Nanobody mutations against the flagellar protein FlgN

The target was the flagellar biosynthesis protein FlgN from Thermodesulfobacteriota.

Target sequence: MVRKELIELKETLEKEKKALMKGAIEEILKWASYKARLANSLKDKNDFTKEEQEMLEEIFRINEKNKMIIQAGLNFVEEAYSFLTNIFCQQETYGKVPQQPPRVISKSA

Starting nanobody, numbered sequentially along the chain: QVQLQESGGGLVQPGGSLRLSCAASGFLIYTADMSWVRQAPGEGREWVSAIRAGSGTIYYADSVKGRFTIARDNVKNTLYLLMDSLKSDDTAVYYCARELTFEPGFISILIWGQGTQVTVSS

All structures and outcomes described here were computed, and none was measured in an experiment.

Round 1. E103D shortened the nanobody's Glu103, a CDR3 residue whose backbone hydrogen-bonded to FlgN's Lys35. The variant was predicted to lose affinity, so the starting design remained the current lead. No reliable pose emerged. Since aspartate kept the charge, side-chain length or its influence on loop shape may have mattered.

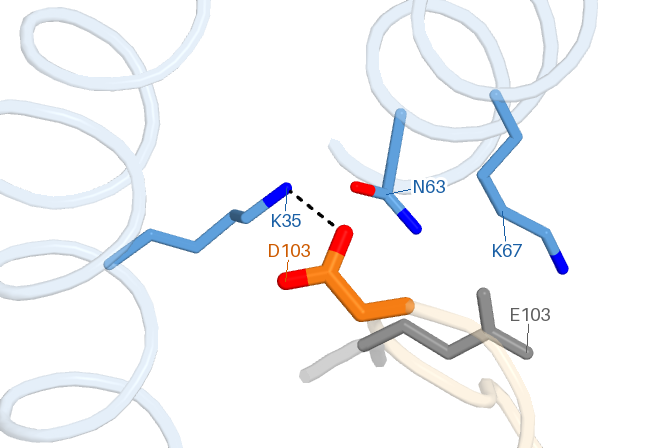
E103D, with the old side chain in gray, the new one in orange, and FlgN's Lys35, Asn63 and Lys67 in blue. These views use one predicted model apiece and draw its polar contacts as dashes; the text counts only contacts that most of the models share.

Round 2. E103M replaced the same glutamate, the partner of FlgN's Lys35, with an uncharged side chain of similar length. In the prediction, this variant looked like a worse binder than the current lead and was dropped. Its placement was uncertain, but the two substitutions together suggested that neither charge nor length alone could stand in for glutamate.

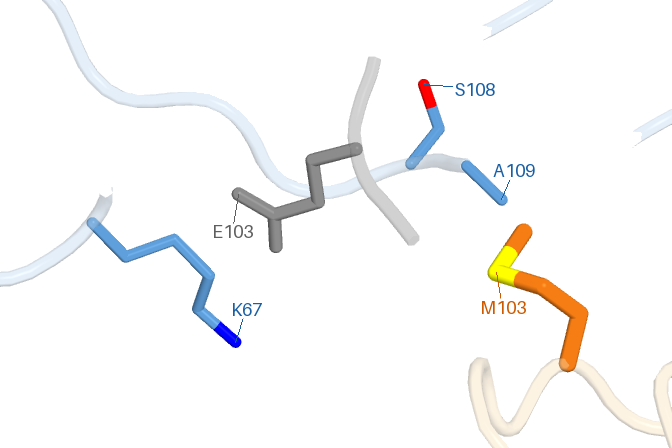
E103M overlaid on the earlier pose, with FlgN's Lys67, Ser108 and Ala109.

Round 3. P104W put tryptophan in place of the CDR3 proline that rested against FlgN's Ala32 and Ala36. The sequence containing P104W was modelled to bind about as tightly as the current lead, and proline stayed. The model could not settle on a pose, leaving it unclear how so large a ring was tolerated.

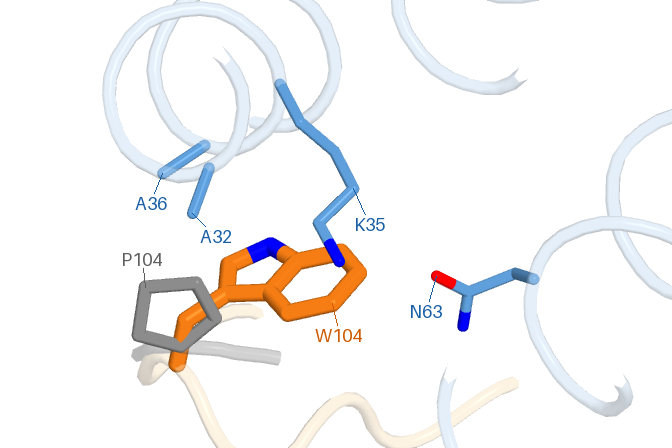
P104W overlaid on the earlier pose, with FlgN's Ala32, Lys35, Ala36 and Asn63.

Round 4. I107E introduced a charge at the nanobody's Ile107, which lay along a FlgN helix against Ala36, Ala39, Asn40 and Lys43. The variant was expected to lose affinity and was set aside. There was no dependable structure to inspect, but a carboxylate probably suited the two alanines poorly, even with a lysine nearby.

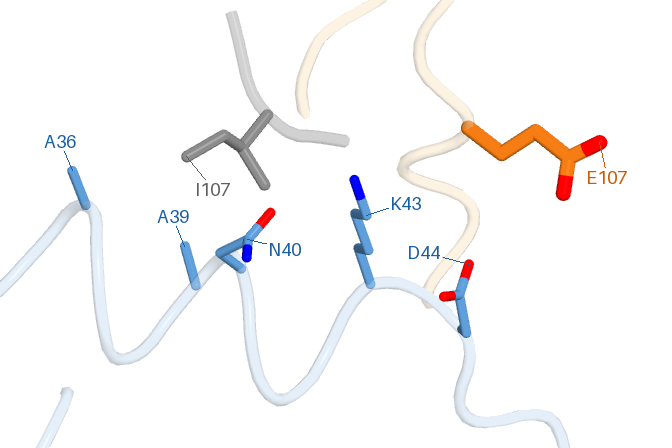
I107E overlaid on the earlier pose, with FlgN's Ala36, Ala39, Asn40 and Lys43.

Round 5. I109N placed a polar amide where the nanobody's Ile109 touched FlgN's Ala39, Leu42, Phe48 and Leu56. As modelled, it looked like a poorer binder than the current lead, so isoleucine remained. Its contacts could not be established. The likely cost was taking an amide out of water and into a patch whose side chains offered no hydrogen bonds.

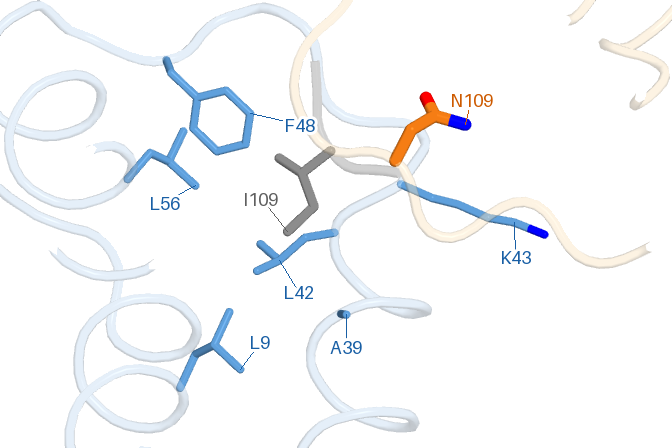
I109N with FlgN's Ala39, Leu42, Phe48 and Leu56.

Round 6. L100F enlarged the CDR3 leucine that sat against FlgN's Leu56 and Phe60. The sequence containing L100F was predicted to bind more tightly and became the current lead. The nanobody shifted, and Phe100 kept both contacts while also reaching FlgN's Glu57. The broader ring plausibly covered more of this helix.

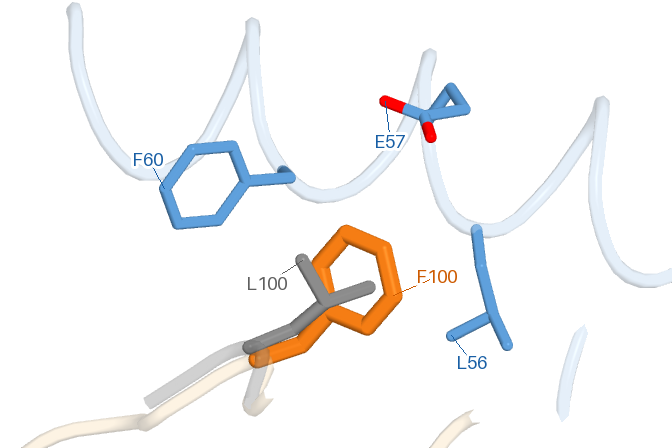
L100F with FlgN's Leu56, Glu57 and Phe60.

Round 7. F100N exchanged that ring, which touched FlgN's Leu56, Glu57 and Phe60, for a small polar side chain. The variant was computed to gain affinity and was carried forward. The pose moved again: Asn100 stayed against Phe60 and hydrogen-bonded to FlgN's Asn63 and Glu64. The backbone of the nanobody's Thr101 gained hydrogen bonds to FlgN's Asn63 and Lys67, and neighbouring Phe102 reached Phe60, although the nanobody's Ile109 left Leu56. Unlike the site in round 5, this one offered an amide polar partners, which probably outweighed the lost packing.

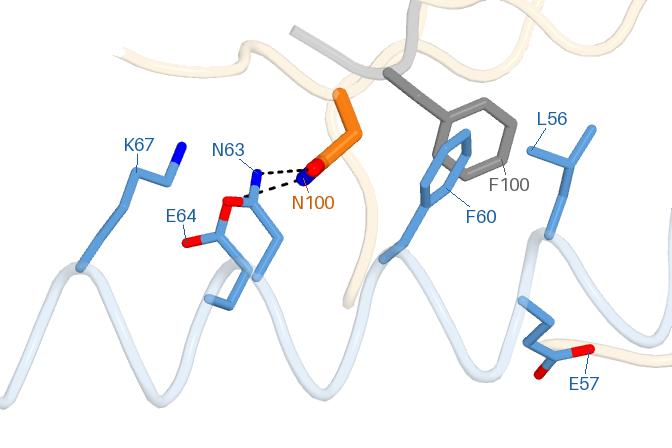
F100N with FlgN's Leu56, Glu57, Phe60, Asn63, Glu64 and Lys67.

Round 8. S108T added a methyl group to the nanobody's Ser108, which only grazed FlgN's Lys43. In the model, the variant looked like a better binder than the current lead and replaced it. Thr108 made the same marginal contact, so the interface offered no explanation. Its branched side chain may have steadied CDR3.

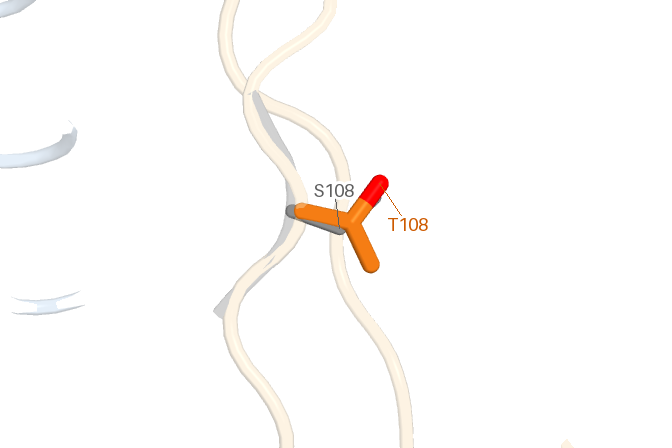
S108T, with no FlgN residue near enough to be drawn.

Round 9. L110K put a positive charge at the nanobody's Leu110, which lightly brushed FlgN's Lys45 and Phe48. The sequence containing L110K bound more tightly in the prediction and was kept. Lys110 remained at the fringe of the same residues. Elsewhere, the nanobody's Phe27 met FlgN's Glu57, its Gln1 left FlgN's Lys50, and its Arg45 lost a salt bridge to FlgN's Asp44. These mixed changes gave no clear reason for the gain.

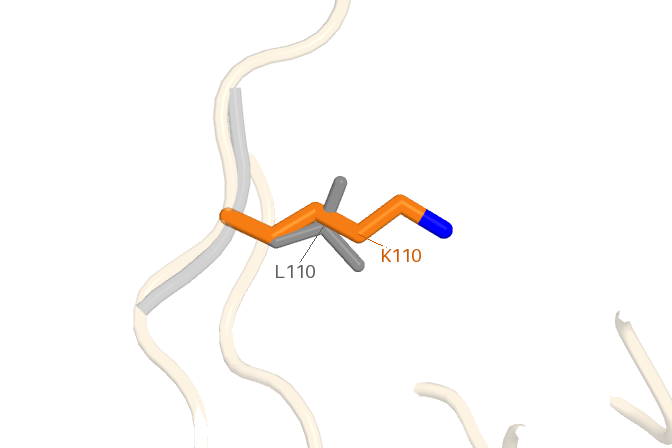
L110K, with no FlgN residue close enough to show.

Round 10. Y30R in CDR1 and I58T in CDR2 changed two residues that had no consistent contact with FlgN. The double variant was predicted to gain affinity and became the current lead. Neither new residue touched the target steadily either. The effect was presumably indirect and could not be assigned to one mutation.

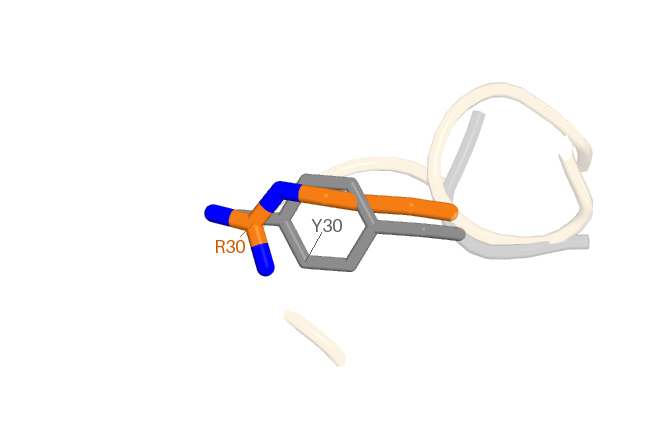
Y30R, with no FlgN residue near enough to appear.

Round 11. K110Y replaced the nanobody's Lys110, which in the current lead now hydrogen-bonded to the backbone of FlgN's Ser108, near the target's C-terminus. The variant looked like a weaker binder in the prediction and was discarded. Tyr110 leaned on FlgN's Ile105 instead. Lysine had outranked both leucine and tyrosine, suggesting a preference for a flexible, charged residue, although its advantage over leucine had appeared without that hydrogen bond.

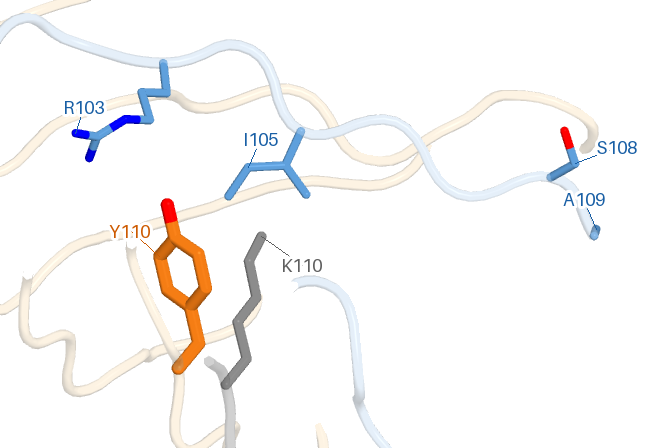
K110Y with FlgN's Arg103, Ile105, Ser108 and Ala109.

Round 12. R98F and T108R changed two CDR3 residues together. Arg98 had formed a salt bridge with FlgN's Glu57 and lain against its Phe60, while Thr108 by now touched FlgN's Ser106. The sequence containing both was modelled to bind more loosely, and neither was kept. Phe98 retained only the Phe60 contact. In a shifted pose, the nanobody's Arg108, Trp47, Ala50 and Tyr59 met FlgN's Tyr94, while the nanobody's Phe27 left Glu57. Losing the salt bridge was a plausible cost, but either mutation could have been responsible.

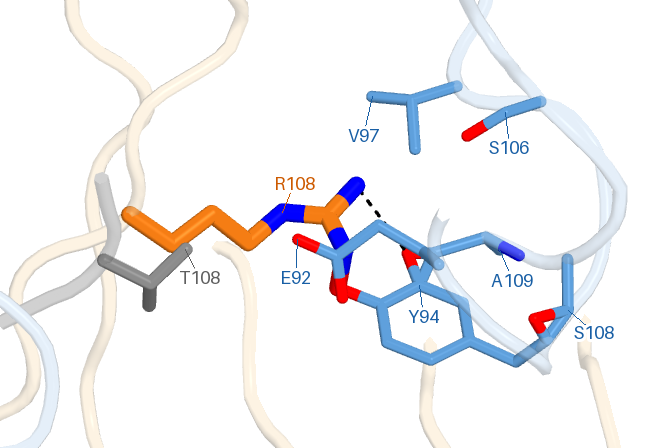
T108R with FlgN's Glu92, Tyr94, Val97 and Ser106.

Round 13. I109E placed an acid at the nanobody's Ile109, then surrounded by FlgN's Ala39, Leu42, Phe48, Leu56 and Phe60. The variant was predicted to lose a great deal of affinity and was rejected. It gave no trustworthy pose. Together with I109N, the result suggested that this hydrophobic patch accommodated polar groups poorly, whether neutral or charged.

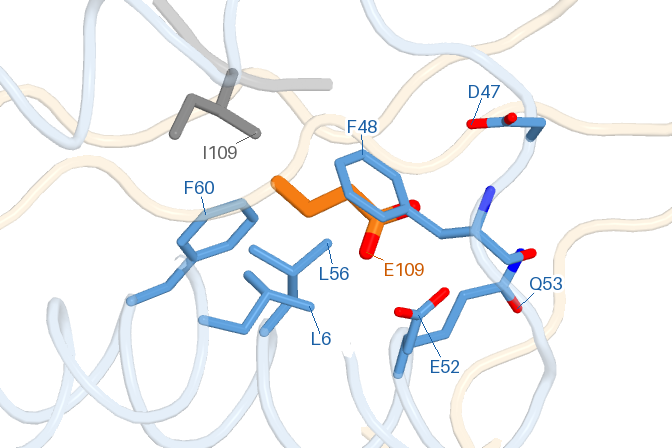
I109E overlaid on the earlier pose, with FlgN's Phe48, Gln53, Leu56 and Phe60.

Round 14. F102I removed the ring of the nanobody's Phe102, which nestled among FlgN's Leu9, Lys35, Ala39, Ile59, Phe60 and Asn63. As computed, the variant looked like a far worse binder than the current lead, so phenylalanine stayed. Ile102 kept Lys35, Ala39 and Asn63 but missed Leu9, Ile59 and Phe60, and the nanobody's Ile109 lost FlgN's Leu56. The nanobody's Glu103 gained contact with FlgN's Lys67, and its Pro104 with FlgN's Tyr81 and Leu84. Isoleucine, though hydrophobic, was probably too short to fill the space between the helices.

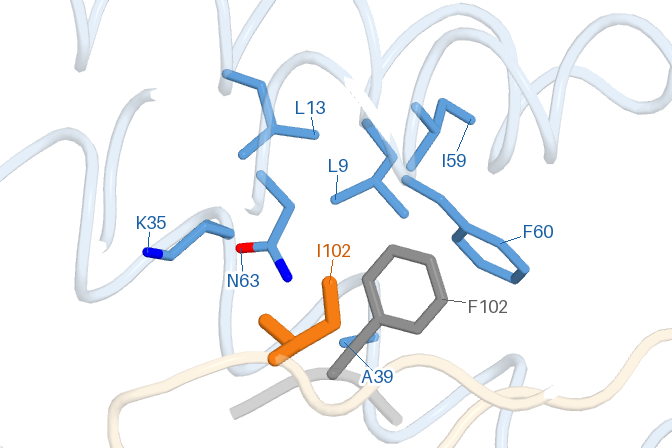
F102I with FlgN's Leu9, Lys35, Ala39, Ile59, Phe60 and Asn63.

Round 15. N100L returned the starting leucine to the position where the nanobody's Asn100 touched FlgN's Phe60 and hydrogen-bonded to Asn63 and Glu64. The sequence containing N100L was predicted to bind far more loosely, and asparagine was retained. Leu100 lay against FlgN's Leu56 and Phe60 without those bonds. The nanobody moved, gaining contacts with FlgN's Tyr81 and Tyr94, while its Val2 left FlgN's Glu54 and its Phe27 left FlgN's Glu57. As in round 7, the polar bonds seemed to anchor the loop better than nonpolar packing did.

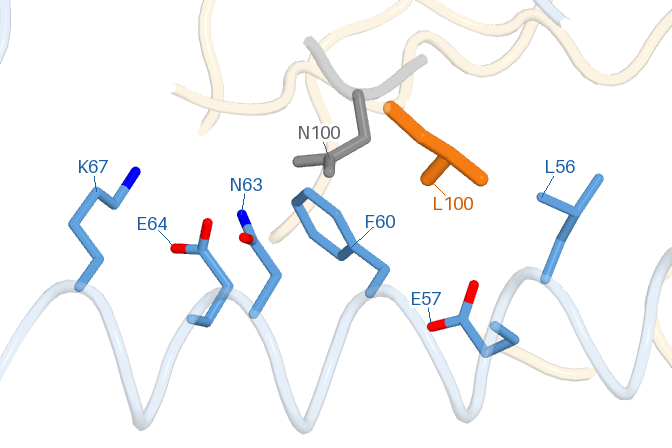
N100L with FlgN's Leu56, Phe60, Asn63 and Glu64.

Round 16. I107H put an imidazole ring where the nanobody's Ile107 covered FlgN's Ala36, Ala39, Asn40 and Lys43. The variant was expected to suffer a large loss of affinity and was not adopted. His107 gained a hydrogen bond to Asn40 but lost Lys43, and the nanobody's Val2 and Phe27 again parted from FlgN's Glu54 and Glu57, respectively. Taken with I107E, this suggested that a nonpolar fit mattered more here than an added hydrogen bond.

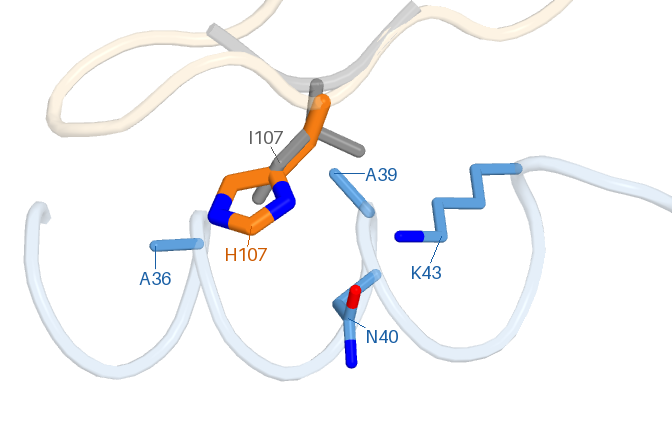
I107H with FlgN's Ala36, Ala39, Asn40 and Lys43.

The best design overall was the lead from round 10, carrying Y30R, I58T, L100N, S108T and L110K. It was predicted to bind far better than the starting nanobody, and its interface was modelled with confidence.

Final sequence: QVQLQESGGGLVQPGGSLRLSCAASGFLIRTADMSWVRQAPGEGREWVSAIRAGSGTTYYADSVKGRFTIARDNVKNTLYLLMDSLKSDDTAVYYCARENTFEPGFITIKIWGQGTQVTVSS

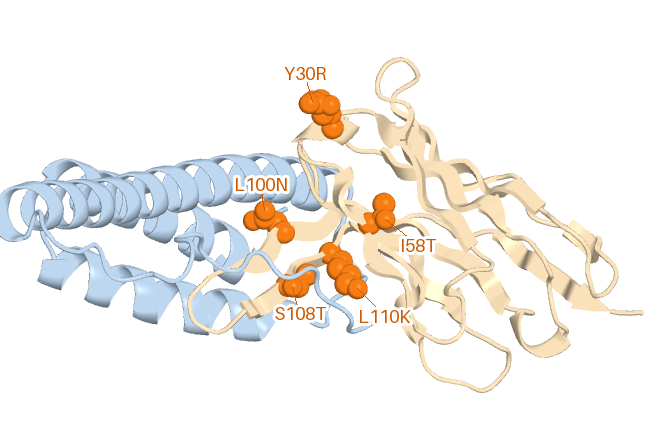
The final complex, with FlgN in pale blue, the nanobody in pale orange, and side chains that differ from the start as orange spheres.

The predictions favored a binder whose CDR3 laid hydrophobic side chains against FlgN's helices: a large aromatic ring at nanobody position 102 and branched aliphatic residues at 107 and 109. Beside this core, they favored polar residues with specific partners, above all asparagine at 100, bonded to FlgN's Asn63 and Glu64. The nanobody's Arg98 paired with FlgN's Glu57, although its contribution was never tested alone. Among the residues tried, glutamate was preferred at nanobody position 103, threonine at 108 and lysine at 110, while 104 tolerated tryptophan. The binder's Arg30 and Thr58 were favored as a pair, despite lacking steady contacts. The predictions argued against polar or charged side chains at 107 and 109, a smaller residue at 102, and trading the hydrogen bonds at 100 for hydrophobic bulk.